The target is a phosphopantetheine attachment site family protein from Rhodococcus sp. MTM3W5.2.

Target sequence: MAMNQDALENEIVGLLAANMSRNADELDAELRALGQEMPVDSLLSVELIVELEMRYGITIPINEDTADALRSVRLFAQLVGELIPAQRNSEESA

Starting antibody Fv, numbered sequentially along its heavy (H:) and light (L:) chains: VH: QVQLKQSGAELMKPGASVKISCKATGYKIGERFVEWVKQRPGHGLEWIGEIISILDVINYNEKFKGKATLTADTSSNTAYMQLSSLTSEDSAVYYCARDPQDSSLKKFKGLLAFWGQGTSVTVSS VL: DIQLTQSPASLSASVGETVTITCRASGNIKKKLAWYQQKQGKSPQLLVYNANNLADGVPSRFSGSGSGTQYSLKINSLQPEDFGNYYCQHTAGIPPTFGGGTKLELK

The predicted pose of the binder on its target:
């Protein structure tokens, strides 16, 4: 079953806001105005990846697909949302 | 097998710039942090900075901002460090290194498991 | 920045002896501490990570311990190949700083 896309998007925005020392609602509104693009500063990419790996117990592969997804909150939420159930199903089968 | 091969020794004049290369085999260089370390006799090991180019992330030790510039070329699978405005204080052995081979950034970030052979830079006074 | 104070700066010992090297951090690094060995003319090699995990291929006579701000590397029954320099490093933040090193020499 797919993860809730809107919930993951909100979580990602919250993580970005915390790292930028900004209000999450204000950042969310700004990102919606920019079409859900990730902030220009990519220094947060590593911190975002590590935090989501910790929260969900997943491994986020570092490759071109992940790099492309990091350009958009929506695309990155989609990638993470697919990884969570896929890796939980793999663990249950083992 | 993961290997990092650095360019050869450099003898430089003060004020010049030098570019040290670090060619990776056994993995795609842009997909892991490449760490850079300076070693001078009597000063031990100093971390210079790191780059993970597929994510456009570069972190510098404040001490080396303006001195070192880190880049990578994924087409040649090579990372580079340029040192500018060389002085005798820049005479050292410089290493590139990367984390253990593992898919998770959380567990091994900052660990130096694979090392290049080192590049000696000598700046004449 | 977190500073690491490594002691002793140098140590003389005989083959077969047991030695301990210590590393003190200026703040809690939550076991994010590594140990490296560097033999003369060679690159450093990772020995221990996360305070107490041996890297692949490292002999079991090496062991790491510690928590908080105090960490140790113990080498049981020294072998001729163990002489050289040892460095601790934290990985608890940027910059990941190194200790000043310990030179382990044959007595």
């Amino acid at each position: 079953m797919a993860m809730n896309q809107d919930a993951l998007e909100n979580e990602i925005v919250g993580l970005l806001a915390a790292n930028m020392s900004r209000n999450a609602d204000e950042l969310d509104a700004e990102l919606r105005a920019l079409g859900q693009e990730m902030p220009v500063d990519s220094l947060l990419s590593v911190e975002l990846i590590v935090e989501l790996e910790m929260r969900y117990g997943i491994t986020i592969p570092i490759n071109e697909d992940t790099a492309d997804a990091l350009r958009s909150v929506r695309l990155f939420a989609q990638l993470v949302g697919e990884l969570i159930p896929a890796q939980r199903n793999s663990e249950e089968s083992a | 097998q993961v290997q990092l091969k650095q360019s050869g020794a450099e003898l430089m004049k003060p004020g010049a710039s030098v570019k040290i290369s670090c060619k990776a085999t056994g993995y795609k260089i842009g997909e892991r942090f490449v760490e850079w370390v300076k070693q001078r006799p009597g000063h031990g090991l100093e971390w210079i900075g790191e780059i993970i180019s597929i994510l456009d992330v570069i972190n510098y030790n404040e001490k080396f901002k303006g001195k070192a510039t880190l880049t990578a070329d994924t087409s040649s699978n090579t990372a580079y460090m340029q040192l500018s405005s060389l002085t005798s204080e820049d005479s050292a052995v410089y290493y590139c290194a990367r984390d253990p081979q593992d898919s998770s950034l959380k567990k091994f970030k900052g660990l130096l498991a694979f090392w290049g052979q080192g590049t000696s830079v000598t700046v004449s006074s | 920045d977190i500073q690491l104070t490594q002691s002793p700066a140098s140590l003389s010992a005989s083959v077969g002896e047991t030695v301990t090297i210590t590393c003190r951090a200026s703040g809690n690094i939550k076991k994010k501490l590594a140990w490296y060995q560097q033999k003369q003319g060679k690159s450093p090699q990772l020995l221990v990570y996360n305070a107490n995990n041996l890297a692949d291929g490292v002999p079991s006579r090496f062991s790491g311990s510690g928590s908080g701000t105090q960490y140790s590397l113990k080498i049981n029954s020294l072998q001729p190949e163990d002489f050289g320099n040892y460095y601790c490093q934290h990985t608890a933040g940027i910059p990941p700083t190194f200790g000043g090193g310990t030179k382990l020499e044959l007595k």

All structures and effects here come from a model, so they are plausible predictions that no experiment has checked.

What happens to affinity when H:D99→G is introduced in CDR-H3, where the aspartate makes no lasting contact with the target? Predicted affinity rises, and this variant becomes the reference, the design to beat and build on. The glycine makes no lasting contact either, but H:L105 leaves the target's I62 for V50 and gains a backbone hydrogen bond to E53. The benefit is probably indirect, with glycine letting the loop settle differently.

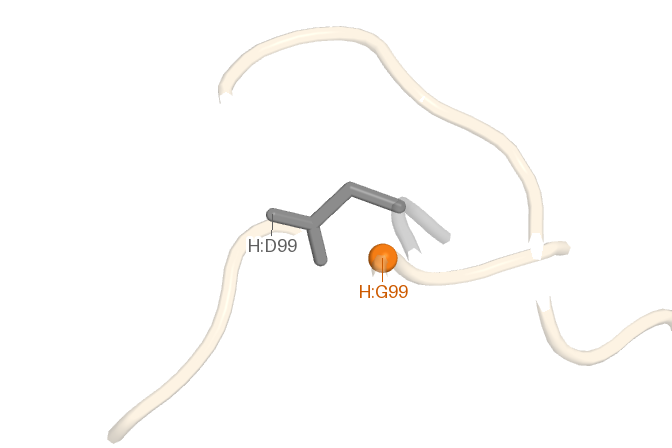
H:D99→G, with no target residue near enough to draw; close-ups show old side chains in gray, new ones in orange and target residues in blue. Here and below, any dashes link polar atoms that lie close in one sampled model; the description keeps to bonds found in a majority of the models.

Do H:E31→N, H:I54→L and H:K106→R together make the binder stick better? In the reference, H:E31 in CDR-H1 meets N63, and H:I54 in CDR-H2 lies against N63, E64 and A67. H:K106 in CDR-H3 rests on E53 and M54, with a backbone hydrogen bond to E53. No, predicted binding stays roughly level, and the reference stands. The asparagine only grazes I62 and N63, the leucine adds I62, and the arginine hydrogen-bonds to the backbone of E53, G57 and I58. Gains and losses may be cancelling.

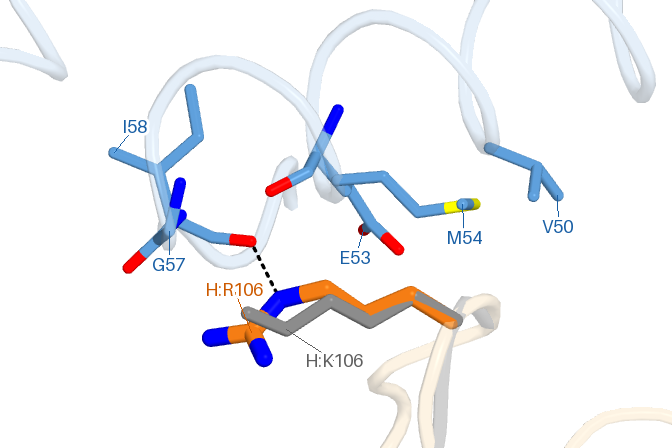
H:K106→R beside the target's V50, E53, M54, G57 and I58.

How would binding shift with H:L55→E, replacing a CDR-H2 leucine that nestles against I62 and A67? It is predicted to weaken sharply. The model cannot place this variant reliably on the target. The likely trouble is that a carboxylate gives up water on entering this nonpolar patch and gets little in return.

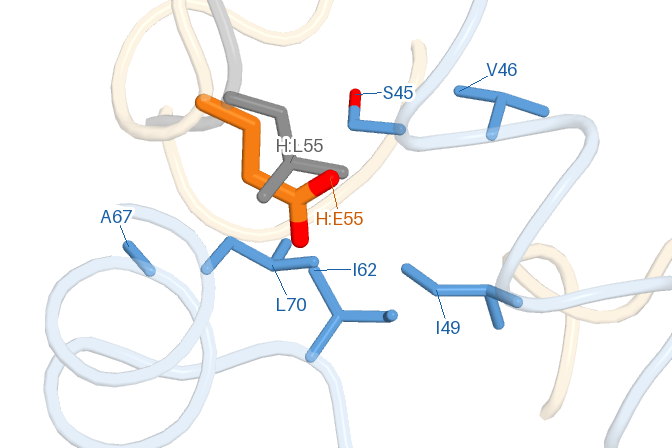
H:L55→E laid onto the reference pose, near I49, I62, A67 and L70.

Take H:R32→F, H:F33→Y and H:N59→Y together: better binder, worse binder, or equivalent? In CDR-H1, H:R32 skims I62 and H:F33 leans on V46, while H:N59 in CDR-H2 just reaches L43. Worse, by prediction. H:Y59 settles against L43, but H:F32 has no lasting contact and H:Y33 hardly meets V46. H:L105 and H:K106 also lose their backbone hydrogen bonds to E53. This variant alone cannot tell us which swap is responsible.

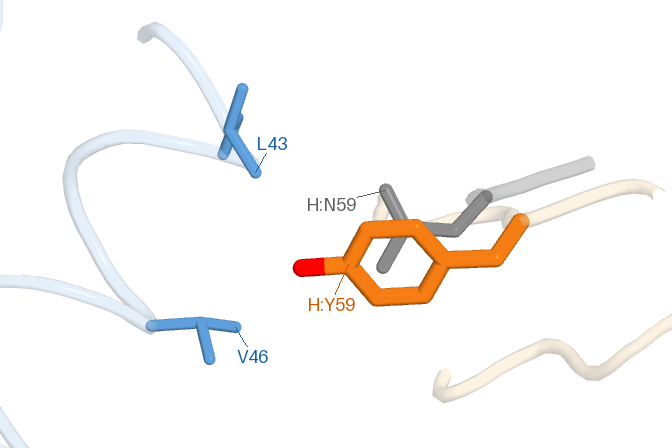
H:N59→Y with the target's L43 and V46.

With only H:F33→Y, adding a hydroxyl to the ring that sits on V46, does the binder become less sticky? Yes, the model expects it to. The tyrosine keeps only a faint contact with V46, H:L55 loses A67, and H:L105 loses V50 and its hydrogen bond to E53. The hydroxyl seems to fit poorly beside the nonpolar valine, which could also explain the previous variant's decline.

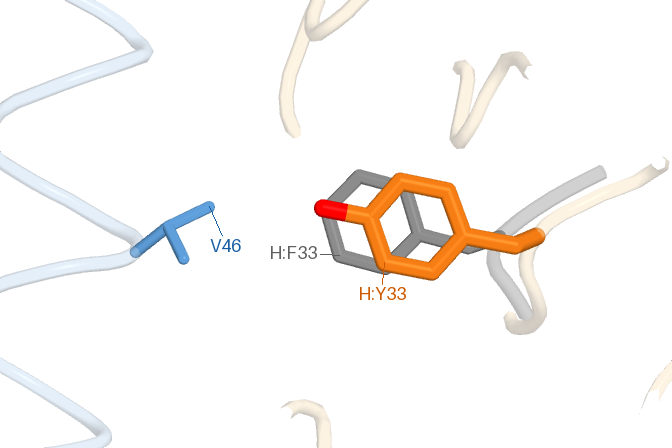
H:F33→Y beside the target's V46.

What does H:K106→R do to affinity by itself, given that the lysine lies along E53 and M54 and bonds to E53 through its backbone? Computed affinity goes up, and this is the new reference. Arginine preserves those contacts, touches G57, and hydrogen-bonds to the backbone of E53, G57 and I58. Its guanidinium group probably suits the carbonyls exposed at the end of this helix. By inference, H:E31→N and H:I54→L jointly offset that benefit earlier.

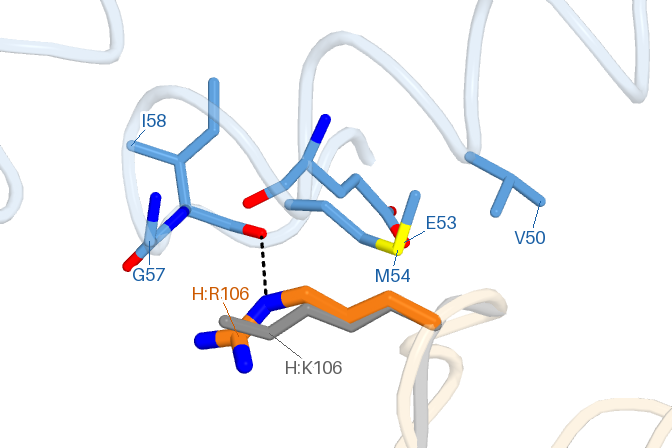
H:K106→R with V50, E53, M54, G57 and I58 of the target.

Would you expect H:E31→F to improve binding, when the glutamate now rests against I62 and N63 in a target loop? No, predicted binding gets worse. The ring merely brushes I62 and E64. A rigid aromatic group may follow this partly polar surface less well than a flexible glutamate.

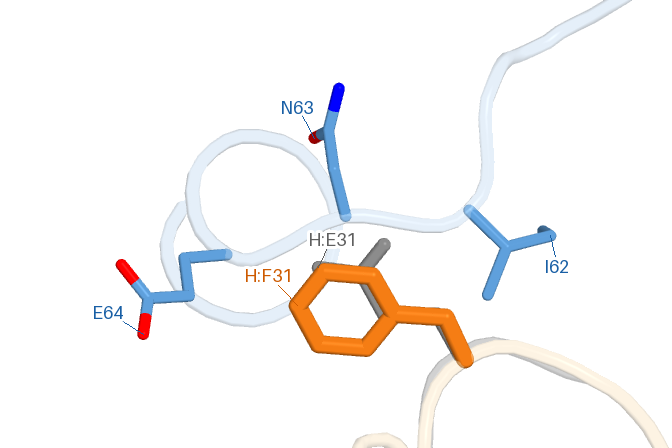
H:E31→F near the target's I62, N63 and E64.

Suppose the binder takes on H:I54→V, shortening the side chain that touches N63, E64 and A67. How does binding shift? Hardly at all in the prediction, so the reference stays. Valine gives up A67 but meets I62, as do H:I52 and H:L105. A slightly smaller branched side chain appears to serve equally well.

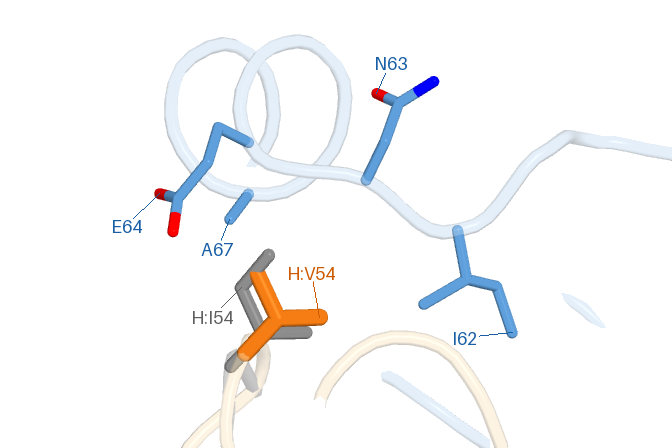
H:I54→V among the target's I62, N63, E64 and A67.

Is the binder better, worse or equivalent with H:R106→P, replacing the arginine that touches M54 and bonds to E53, G57 and I58? The model makes it far worse. Proline contacts only V50, the hydrogen bonds at this position vanish, and neighbouring H:L105 loses its own bond to E53. Proline has no backbone NH to donate and restricts the loop's shape, so the damage probably goes beyond losing the arginine side chain.

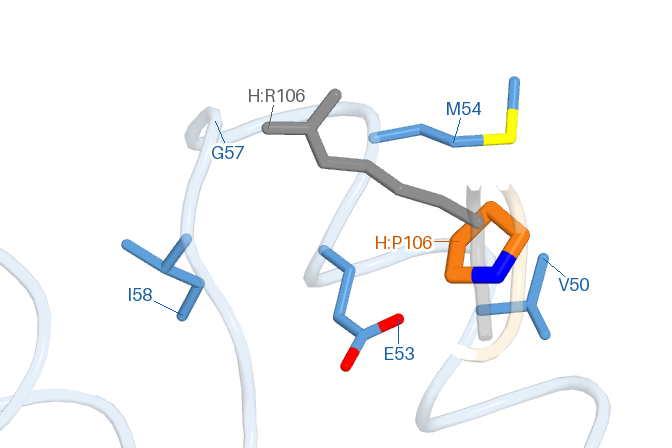
H:R106→P with the target's V50, E53, M54, G57 and I58.

Does H:I54→F, putting a ring where isoleucine meets N63, E64 and A67, leave the binder less sticky? Yes, much less, according to the model. Phenylalanine touches I62, N63 and E64, while H:E31 loses N63, H:L55 loses A67 and H:L105 loses V50. Valine made similar contacts here without penalty, so the ring's bulk probably pushes other residues out of place.

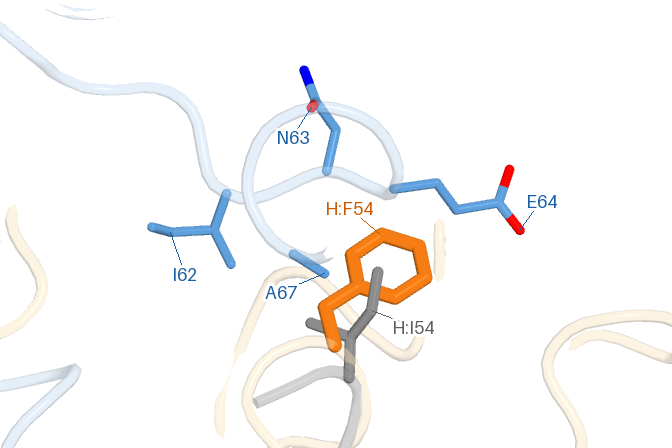
H:I54→F among the target's I62, N63, E64 and A67.

What happens to affinity when H:E31→K reverses the charge of the residue lying against I62 and N63? Predicted affinity falls steeply. No dependable arrangement of the complex emerges. One might expect lysine to suit the nearby acidic E64, and the contacts do not explain this result.

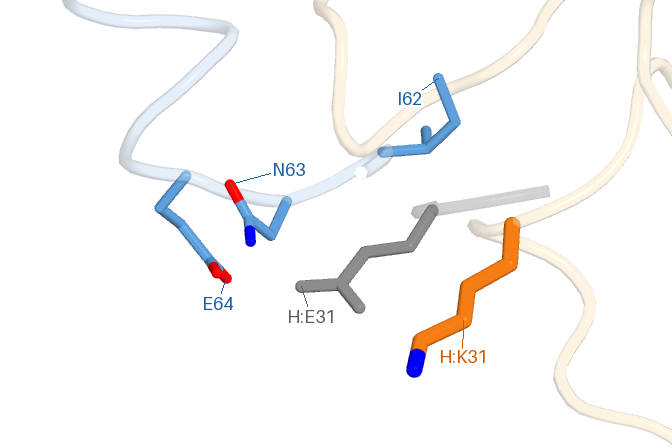
H:E31→K near the target's I62, N63 and E64.

Does combining H:E31→F, H:I52→L and L:K31→N help the binder hold on? H:E31 touches I62 and N63, H:I52 in CDR-H2 grazes I62, and L:K31 in CDR-L1 has no persistent contact. No, binding is predicted to suffer. H:L52 sits more firmly on I62 and H:L55 gains L70, but H:F31 meets only E64, and L:N31 makes no lasting contact. Since H:E31→F was unfavorable alone, it is the likeliest cause.

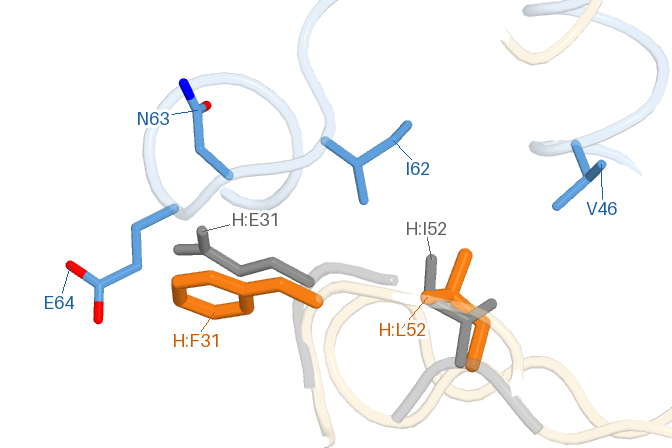
H:E31→F and H:I52→L with the target's V46, I62, N63 and E64.

How would binding respond to H:I54→R, in place of the isoleucine beside N63, E64 and A67? It would likely weaken greatly. The model finds no convincing way to seat this variant. Although E64 offers an opposite charge, arginine is probably too large or too polar for a spot that accepts valine and rejects phenylalanine.

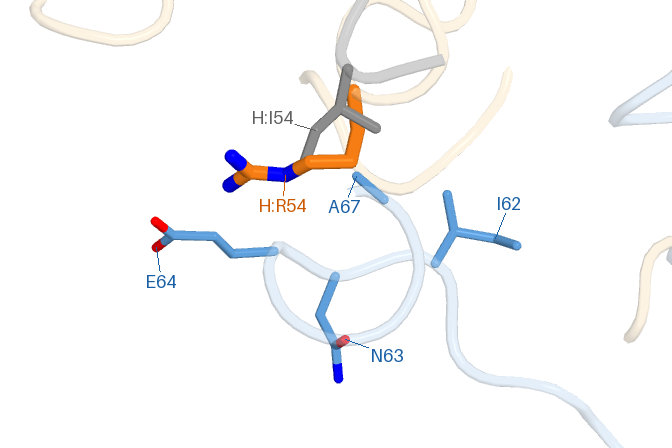
H:I54→R near the target's I62, N63, E64 and A67.

Now judge H:I52→L, H:V57→F and H:R106→F together: better, worse or equivalent? In CDR-H2, H:I52 skims I62 and H:V57 touches S42 and V46, while H:R106 lies on M54 and bonds to E53, G57 and I58. The prediction is a better binder, and all three swaps enter the reference.

H:L52 presses on I62, and H:F57 extends to L43. H:F106 trades the arginine's bonds to the target backbone for a seat on V50 and M54, keeping its own backbone bond to E53. Elsewhere, H:S104 gains a hydrogen bond to E53 and H:L55 shifts from I62 to L70, though H:I54 loses A67. Fuller coverage of the nonpolar helix face plausibly explains the gain, but no swap can be credited individually.

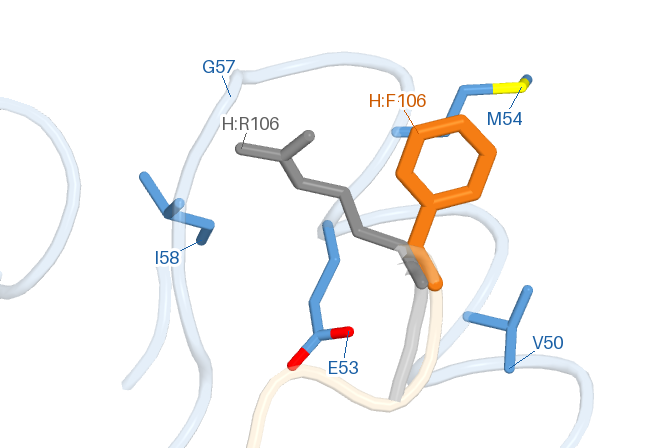
H:R106→F with the target's V50, E53, M54, G57 and I58.

Is the binder less sticky with H:L105→R, replacing the CDR-H3 leucine that lies on I49 and bonds to E53 through its backbone? Yes, predicted binding drops a long way. Arginine only brushes I62, and positions H:104 to H:106 all lose their hydrogen bonds to E53. H:F106 spreads onto V46, I49 and I62, and H:F33 loses V46. The charged group apparently cannot take leucine's nonpolar seat, so the loop rearranges.

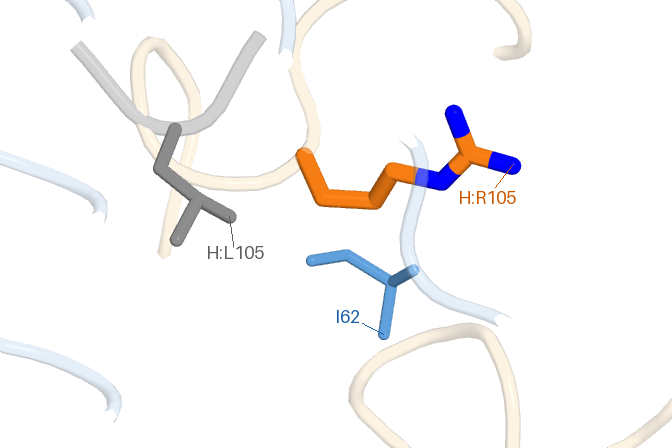
H:L105→R near the target's I62, with the reference binder laid onto the new pose.

What becomes of affinity with H:S104→D, at the CDR-H3 serine that hydrogen-bonds to E53? Computed affinity falls heavily. Aspartate holds no lasting contact, and H:L105 loses I49, H:F33 loses V46 and H:E31 loses I62. Replacing a hydroxyl with a negative charge probably turns attraction to E53 into repulsion.

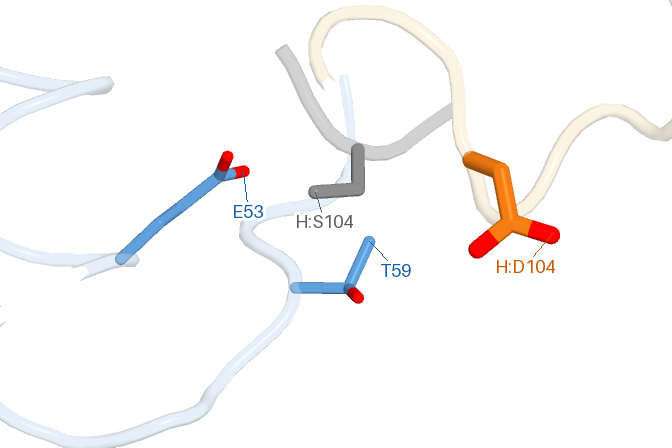
H:S104→D with the target's E53 and T59.

The best design overall differs from the start by H:D99→G, H:I52→L, H:V57→F and H:K106→F. It is predicted to bind far better, though the model is only moderately sure of its interface.

Final sequence: VH: QVQLKQSGAELMKPGASVKISCKATGYKIGERFVEWVKQRPGHGLEWIGEILSILDFINYNEKFKGKATLTADTSSNTAYMQLSSLTSEDSAVYYCARGPQDSSLFKFKGLLAFWGQGTSVTVSS VL: DIQLTQSPASLSASVGETVTITCRASGNIKKKLAWYQQKQGKSPQLLVYNANNLADGVPSRFSGSGSGTQYSLKINSLQPEDFGNYYCQHTAGIPPTFGGGTKLELK

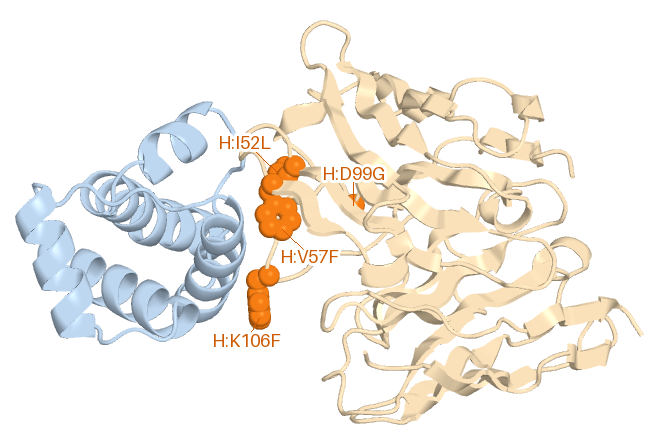
The final complex, with the target in pale blue, the binder in pale orange and the changed side chains as orange spheres.

So what does this target want? The predictions favor a heavy chain that covers its nonpolar surface: H:F33 on V46, H:F57 on L43 and V46, H:L52 on I62, H:L55 on A67 and L70, H:L105 on I49, and H:F106 on V50 and M54. Arginine also serves at H:106, apparently by bonding to the target backbone. The main polar anchor is E53, held by the serine at H:104 and the backbone of H:105 and H:106, with glycine at H:99 seeming to help the loop into place. Near I62, N63 and E64, the predictions prefer glutamate at H:31 and a compact isoleucine or valine at H:54.

They argue against glutamate at H:55, arginine at H:105, aspartate at H:104, proline at H:106, tyrosine at H:33, large side chains at H:54, and phenylalanine or lysine at H:31.